The target was phosphoribosyl-AMP cyclohydrolase, an enzyme of histidine biosynthesis, from the Terrabacteria group. Its site was a surface of strands and loops, taking in an arginine-rich stretch, a loop of glycine, threonine and serine, and a patch of methionine, cysteine and histidine.

The target's sequence was: MKPNFKDGLLPAIIIEEKTNDVLMLAYMNEESYQKTLETGKTWFYSRSRQRLWNKGETSGHCQKVKRIVTDCDKDTLLITVEQTGPACHTGKHSCFFNVII

The starting design was a helical minibinder of 78 residues: SNNHEVAALFDALAERMKEAVEKFKQGKISAKELKRIMKELMKYAEKNAGPDADSADLMELGDELASMVAAAIREKLQ

A model of the two together, with the target as the first chain:
């Protein structure tokens, strides 16, 4: 089974294995998805800079892939990771910290 | 959304980070000051990227800048 990259990019929701916390959302194209499979670490596609990037490889805040599932339409990825260090560029554990209600 | 404008801003900030890394390698600034400059560049990106930059774009830039800092510090300790 493989995700449906018909429209080029899929959102990938990253959750932490040990807590089930949602850490971040980013995007994958088919090439970044294949690199994620090959390396066992998350690779994303940057929409603004139009290039692949590997989360944390040099900085050390890596995301080791534990599980990949897709949704019912195969157009969203849910990826369970073992996170080293903070996932967010703000230095926080998760990017989902701004409270609205 | 204007990917060109966001990319140009982020490329300019990455170049500014490279300049700070060179000063660090030359002994002109401390590791503490290098990390402070990284935080300032990220704050600038967050403020000035506009509505077209999403959190994934900022995550990529943050990881790139942090990677430059980590690599520079590792190299100097060798």
């Amino acid at each position: 089974m493989k995700p449906n990259f018909k429209d080029g990019l899929l959102p990938a929701i990253i959750i932490e294995e040990k807590t089930n916390d949602v850490l971040m959302l980013a995007y994958m194209n088919e090439e970044s998805y294949q690199k994620t499979l090959e390396t066992g670490k998350t690779w994303f596609y940057s929409r603004s800079r139009q290039r692949l990037w590997n989360k944390g490889e040099t900085s050390g805040h890596c995301q080791k892939v534990k599980r990949i599932v897709t949704d019912c339409d195969k157009d969203t990825l849910l990826i369970t990771v073992e996170q080293t260090g903070p996932a967010c560029h703000t230095g926080k554990h998760s990017c989902f910290f701004n409270v609205i209600i | 959304s204007n990917n060109h404008e966001v990319a140009a801003l982020f490329d300019a900030l990455a170049e500014r980070m490279k300049e700070a890394v060179e000063k660090f390698k030359q002994g002109k600034i401390s590791a503490k000051e290098l990390k402070r400059i990284m935080k300032e560049l990220m704050k600038y990106a967050e403020k000035n990227a506009g509505p077209d930059a999403d959190s994934a774009d900022l995550m990529e830039l943050g990881d790139e800048l942090a990677s430059m800092v980590a690599a520079a510090i590792r190299e100097k300790l060798q």

All structures and binding effects described here were computed, not measured. Each candidate was made by swapping residues in the best binder so far, the template, and was compared with it.

The first candidate, Met59→Gln, was predicted to improve binding. On the binder's third helix, methionine had rested against the target's Met24, Trp53, Cys88, His89 and Cys95. Glutamine kept those neighbors and added hydrogen bonds to the target backbone at Ala87 and His89, which probably outweighed a backbone bond lost between binder Asp57 and target Ser48. This became the template.

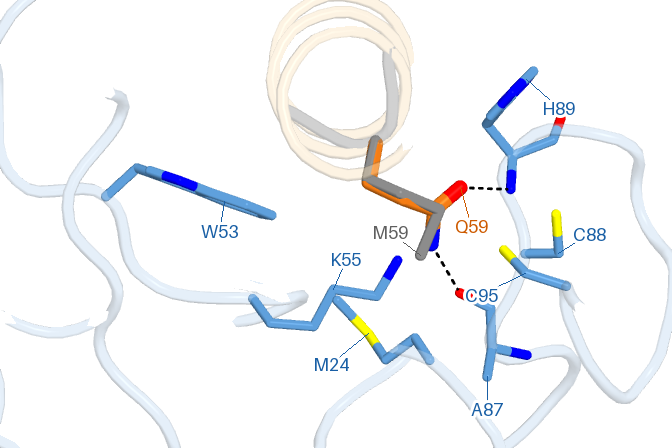
Met59→Gln, with the old side chain gray, the new one orange, and target residues including Met24, Ala87 and His89 blue. The close-ups each come from a single predicted structure, whose polar contacts are dashed; the discussion ignores those that don't recur across predictions.

Ala66→Glu + Ser67→Asn scored above the template and was carried forward. Farther along the third helix, alanine had only grazed target Ser59, whereas glutamate lay against it and hydrogen-bonded to target His61. Asparagine kept serine's bond to the Ser59 backbone and added one to that of target Thr58, although binder Asp63 lost its bond to Ser59. Either swap could have supplied the gain.

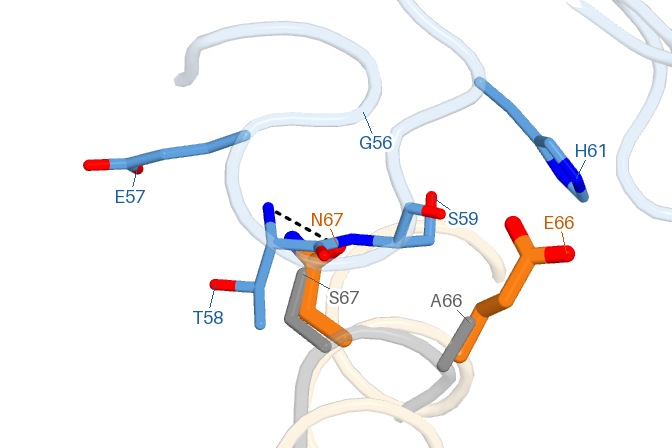
Ala66→Glu + Ser67→Asn beside target Thr58, Ser59 and His61.

Asn3→Leu + Leu58→Tyr + Gln59→Leu + Ala70→Tyr was computed to be favorable. On the first helix, Leu3 reached target Arg47 as well as Ser48. On the third, Tyr58 stayed against target His89, Leu59 gave up glutamine's hydrogen bonds and its contact with target Trp53 but held the rest of the patch, and Tyr70 touched target Ser59. Binder Asp57 also gained a salt bridge to Arg47. All four swaps entered the template, their separate contributions unknown.

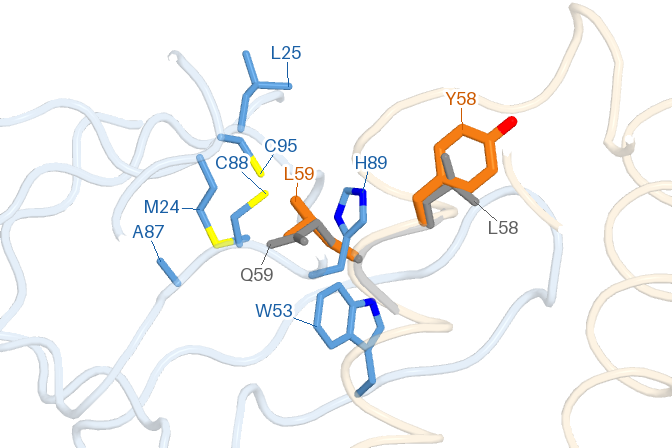
Leu58→Tyr + Gln59→Leu near target Met24, Cys88, His89 and Cys95.

Ala7→Tyr scored far below the template. The small first-helix alanine had sat against target Arg49, while tyrosine met target Ser48 instead. The binder's Leu3 and Val6 lost Ser48, and its Phe10 lost Arg49, suggesting that the ring was too bulky to let this helix lie close.

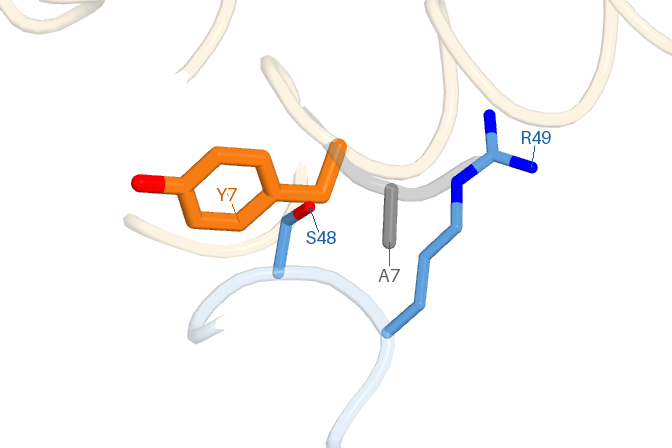
Ala7→Tyr with target Ser48 and Arg49.

With Glu46→Thr, predicted binding was essentially unchanged, and the template stayed. Glutamate on the second helix had hydrogen-bonded to target His89, which the shorter threonine hardly reached. That bond apparently contributed little.

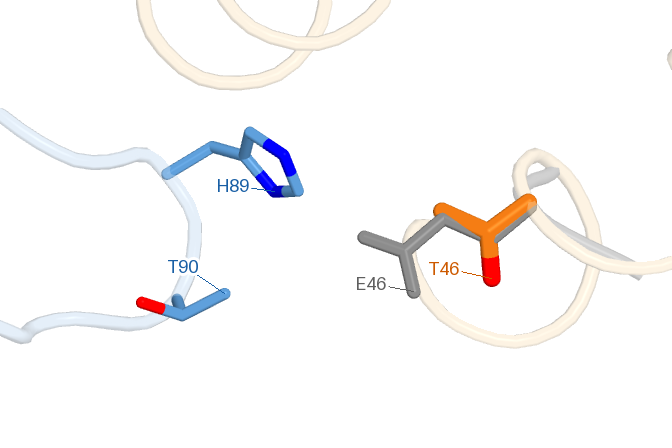
Glu46→Thr next to target His89 and Thr90.

Met42→Glu + Glu60→Met was predicted to impair binding. Position 42, on the second helix, largely lost its packing against target His89. On the third helix, Met60 remained among the target's Ser46, Arg49, Arg51 and Trp53, but without glutamate's hydrogen bond to Ser46 or salt bridge to Arg51. The cost may have come from the lost packing, the lost polar contacts, or both.

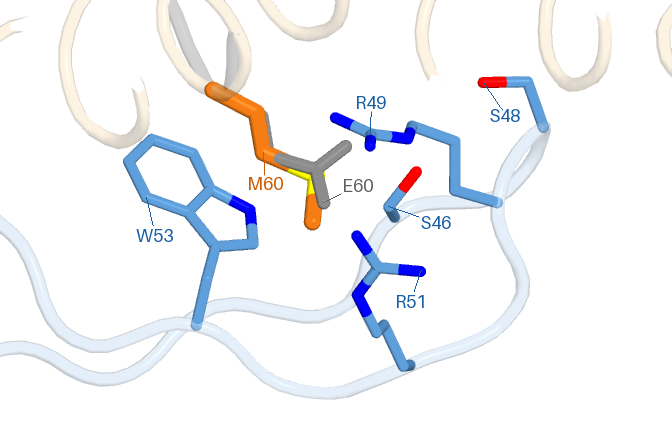
Glu60→Met among target Ser46, Arg49, Arg51 and Trp53.

Next came Asn67→Tyr, which was computed to be strongly unfavorable. Tyrosine still leaned on target Thr58, but the hydrogen bonds to the backbone of Thr58 and Ser59 disappeared. A compact amide can both donate and accept bonds close to its helix, and a long aromatic side chain presumably could not reproduce that geometry.

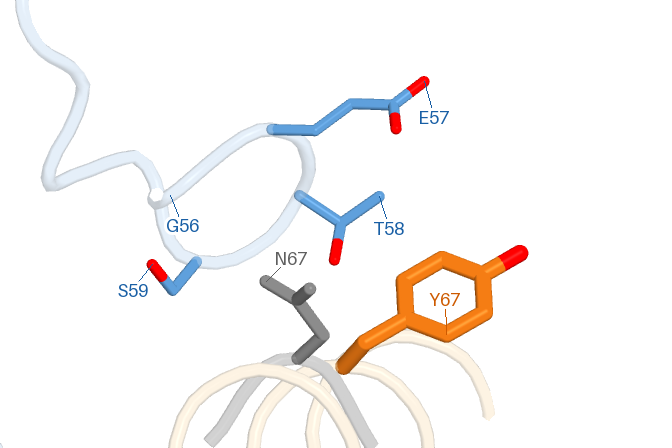
Asn67→Tyr along the target loop from Gly56 to Ser59.

Phe10→Tyr + Asp57→Thr scored far below the template. Phenylalanine on the first helix had lain against target Arg49, but tyrosine found no lasting partner. Threonine, on the third helix, preserved the hydrogen bond to target Ser48 but had no charge to pair with target Arg47. Each swap thus removed a contact, and either could have driven the decline.

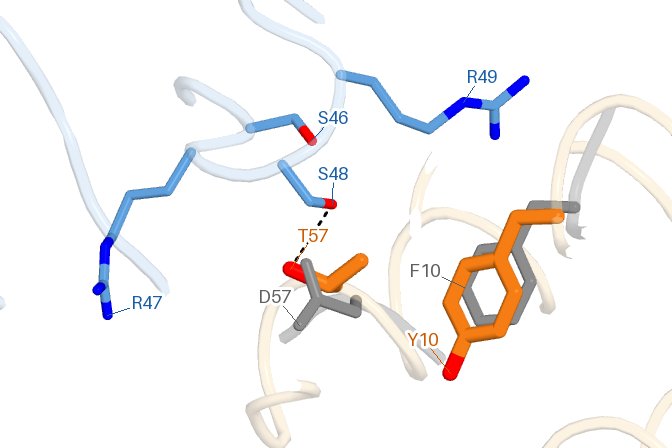
Phe10→Tyr + Asp57→Thr beside target Arg47, Ser48 and Arg49.

The combination Met42→Ile + Ala53→Val + Tyr58→Met + Glu66→Ser was predicted to impair binding severely. Ile42 scarcely reached target His89, although Met58 still packed there, and loop position 53 had no stable contact before or after. Serine at 66 lost the hydrogen bond to target His61 and most of the contact with target Ser59. Thinner packing in both regions was a plausible cause, but no swap could be singled out.

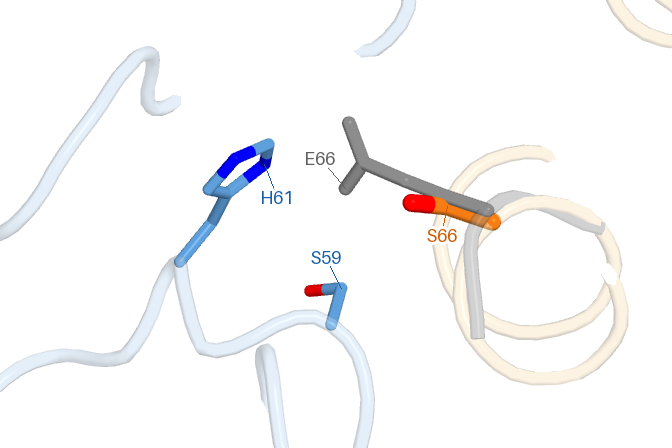
Glu66→Ser with target Ser59 and His61.

Phe10→Ile + Arg74→Asn was computed to be highly unfavorable. Isoleucine still touched target Arg49, as phenylalanine had. Near the end of the third helix, the long arginine had donated a hydrogen bond to the backbone of target Thr58, and asparagine fell short. That loss may have mattered, as may the removal of a flat ring from beside Arg49.

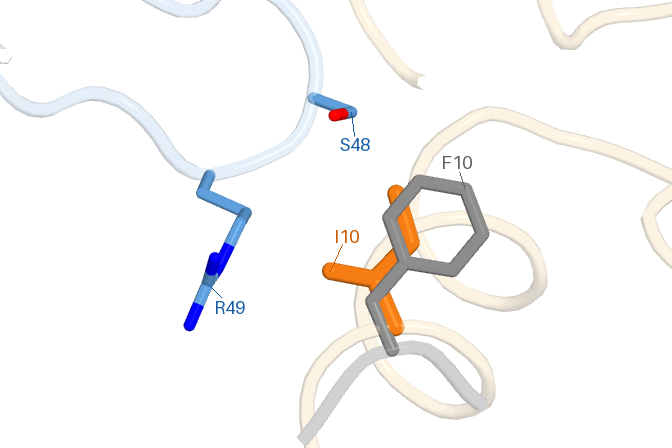
Phe10→Ile near target Ser48 and Arg49.

Glu66→Leu scored about level with the template and was not adopted. Leucine gave up the contact with target His61, hydrogen bond included, but stayed against target Ser59, while binder Tyr70 picked up target Thr58. Packing here seemed able to stand in for the polar interaction.

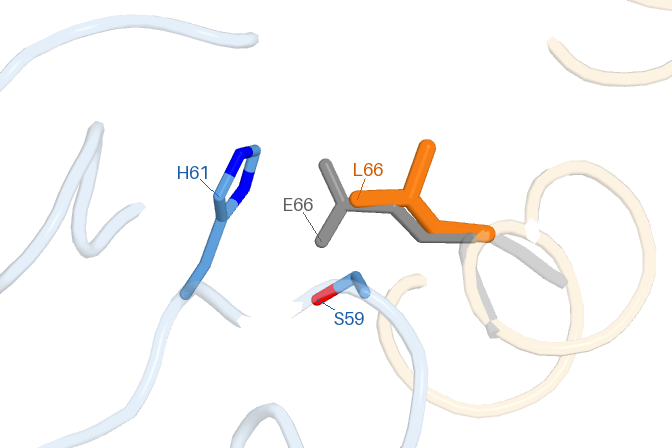
Glu66→Leu beside target Ser59 and His61.

For Asp63→Gln, the prediction was greatly impaired binding. In the middle of the third helix, glutamine retained aspartate's contacts with target Trp53, Lys55 and the Gly56 backbone, and even added a backbone bond to target Asn54. However, the binder's Asp57, Glu66 and Asn67 lost polar links to the target's Arg47, His61 and Ser59, respectively. The longer, neutral side chain may have won its new bond by unsettling the rest of the helix.

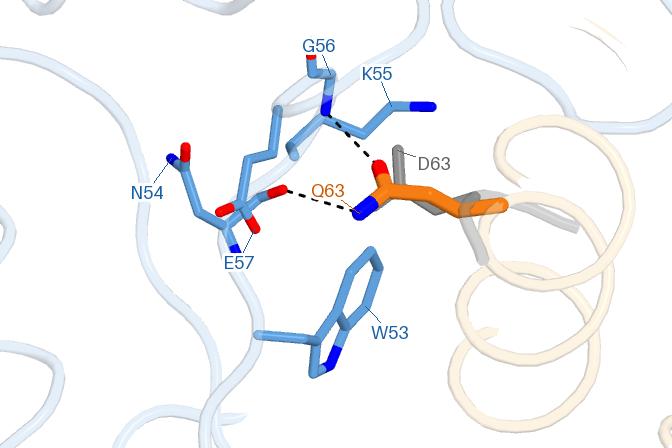
Asp63→Gln against target Trp53, Asn54, Lys55 and Gly56.

Glu60→Gln was predicted to improve binding and joined the template. Glutamate had formed a hydrogen bond with target Ser46 and a salt bridge with target Arg51. Glutamine surrendered both, hydrogen-bonded to target Arg49 and stayed against target Trp53. The contacts alone did not explain the gain, though a neutral amide may be cheaper to withdraw from water than a carboxylate while still, unlike methionine, bonding readily.

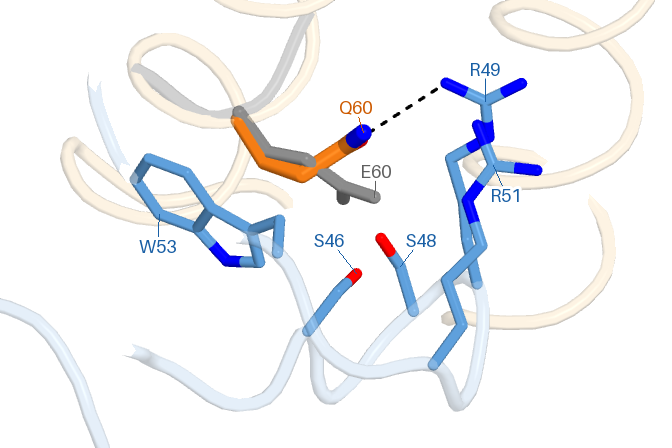
Glu60→Gln among target Ser46, Arg49, Arg51 and Trp53.

Val6→Ile was computed to be roughly neutral, so valine stayed. Both branched side chains rested on target Ser48 from the first helix, and the extra carbon brought no new partner.

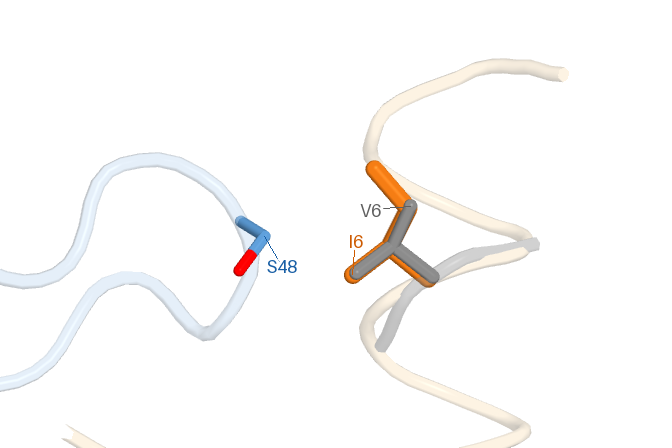
Val6→Ile next to target Ser48.

Phe10→Ile + Asp11→Glu + Asp54→Leu + Arg74→Ile scored far below the template. In the template, binder Phe10 and Asp11 had engaged target Arg49, the binder's loop residue Asp54 had paired with target Arg47, and Arg74 had bonded to the backbone of target Thr58. The candidate could not be placed reliably on the target, so its contacts, and the reason for the drop, remained uncertain.

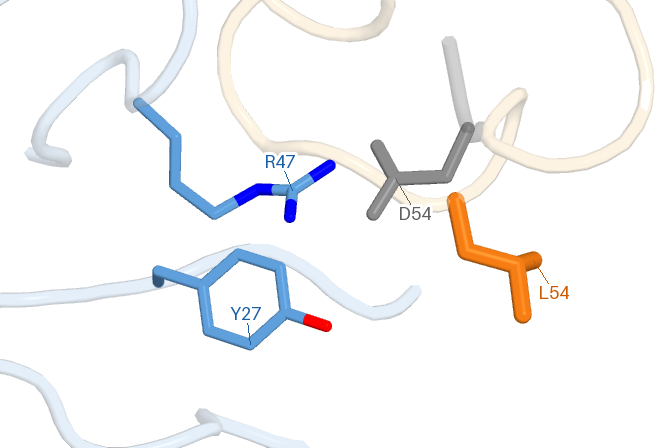
Asp54→Leu near target Tyr27 and Arg47, with the candidate overlaid on the template's pose.

Asp54→Thr made little difference to predicted binding and was not kept. The salt bridge to target Arg47 gave way to a glancing touch, and binder Ala7 slipped off target Arg49. A negative charge at this loop position therefore looked dispensable, perhaps because binder Asp57 also paired with Arg47.

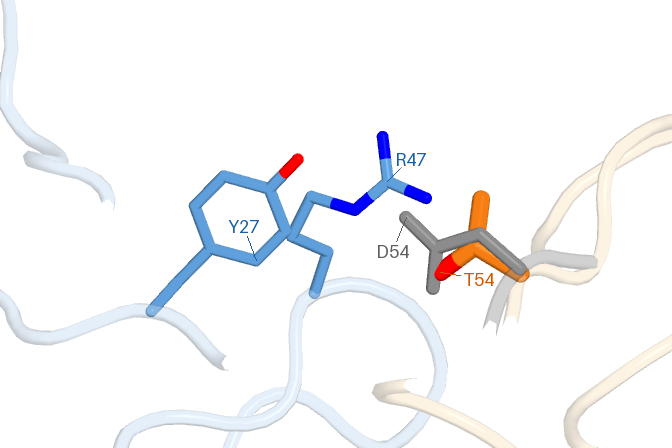
Asp54→Thr with target Tyr27 and Arg47.

Asp57→Ala + Glu64→Gln + Asn67→His + Tyr70→Phe was computed to be very unfavorable. These third-helix swaps removed the charges that had paired with the target's Arg47, Arg49 and Arg51, replaced the amide that had held its Thr58 and Ser59 backbone, and took the hydroxyl off the ring beside Ser59. No dependable arrangement of the complex emerged, so blaming the loss of polar contacts was only an inference.

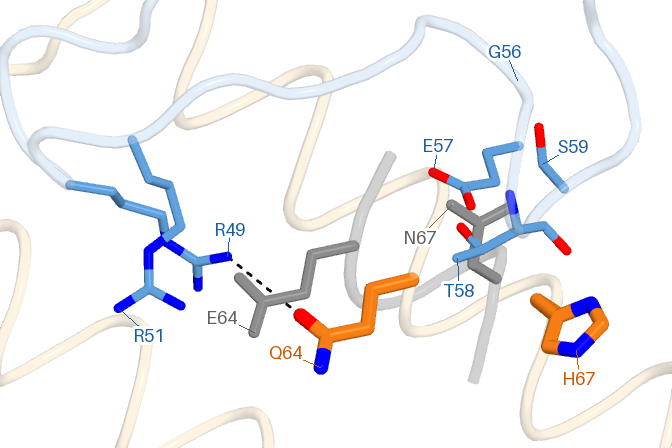
Glu64→Gln + Asn67→His near target Arg49, Arg51, Thr58 and Ser59.

Asp54→Phe was predicted to impair binding sharply. The ring lay against target Arg47 in place of the salt bridge, while binder Leu59 lost target Cys88 and His89, and binder Glu46 lost its bond to His89. Since threonine had shed the same charge harmlessly, the likelier problem was hydrophobic bulk shifting the binder.

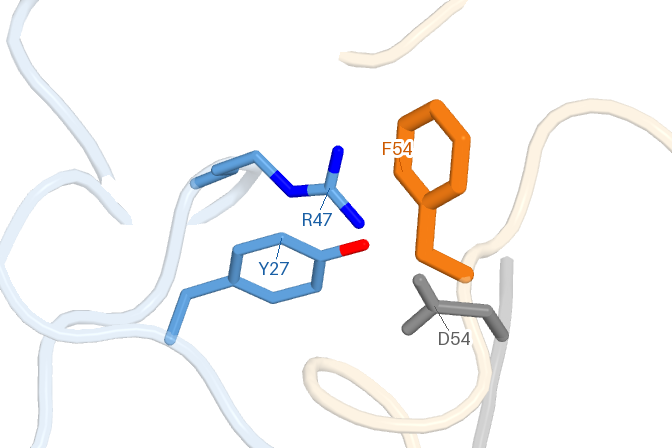
Asp54→Phe beside target Tyr27 and Arg47.

Asn67→Gln scored far below the template. With one more methylene, the amide bonded to the target backbone at Asn54 instead of Thr58 and Ser59, and binder Leu59 lost touch with target His89. Taken with the tyrosine result, this suggested that position 67 depended on reach as well as on chemistry.

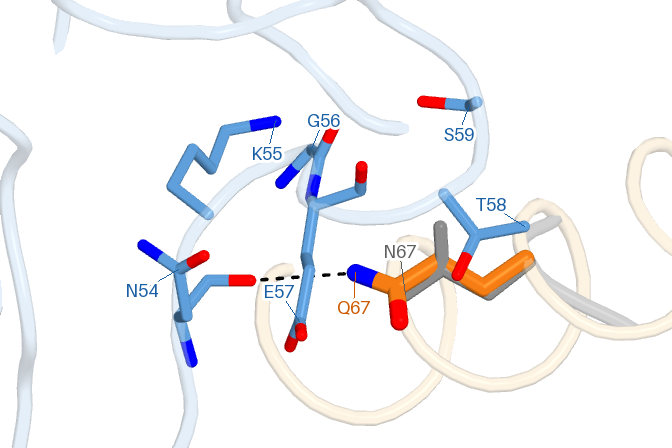
Asn67→Gln along the target segment from Asn54 to Ser59.

The best design overall was thus the template that emerged from Glu60→Gln. Relative to the start, it carried Asn3→Leu + Leu58→Tyr + Met59→Leu + Glu60→Gln + Ala66→Glu + Ser67→Asn + Ala70→Tyr. It scored far above the starting design, and its interface was predicted with confidence.

Its sequence was: SNLHEVAALFDALAERMKEAVEKFKQGKISAKELKRIMKELMKYAEKNAGPDADSADYLQLGDELENMVYAAIREKLQ

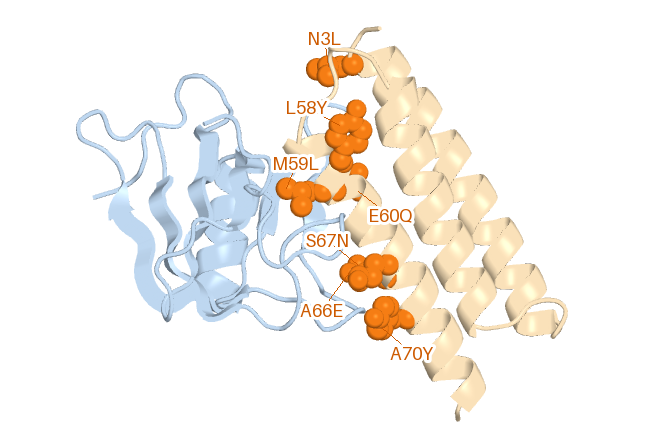
The whole final complex, with the target pale blue, the binder pale orange, and side chains that differ from the start as orange spheres.

What the predictions favored, then, was an interface carried mainly by the binder's third helix. Leu59 sat against the target's Met24, Cys88, His89 and Cys95, with binder Tyr58 and Met42 also covering His89, although glutamine had served at 59 too. A neutral amide was preferred at 60. Short polar side chains, Asp63 and Asn67, suited the target's loop backbone between Gly56 and Ser59, with binder Arg74 reaching the same loop. Position 66 accepted either glutamate or leucine.

Around the target's arginines, the favored design kept the acidic Asp11, Asp57 and Glu64 and the aromatic Phe10, though none was tested alone, together with a small alanine at 7. The polar contacts of binder Glu46 and Asp54 could each be given up for threonine at little predicted cost. The predictions argued against bulky rings at 7, 54 and 67, and against lengthening either 63 or 67 to glutamine, even where that offered a new hydrogen bond.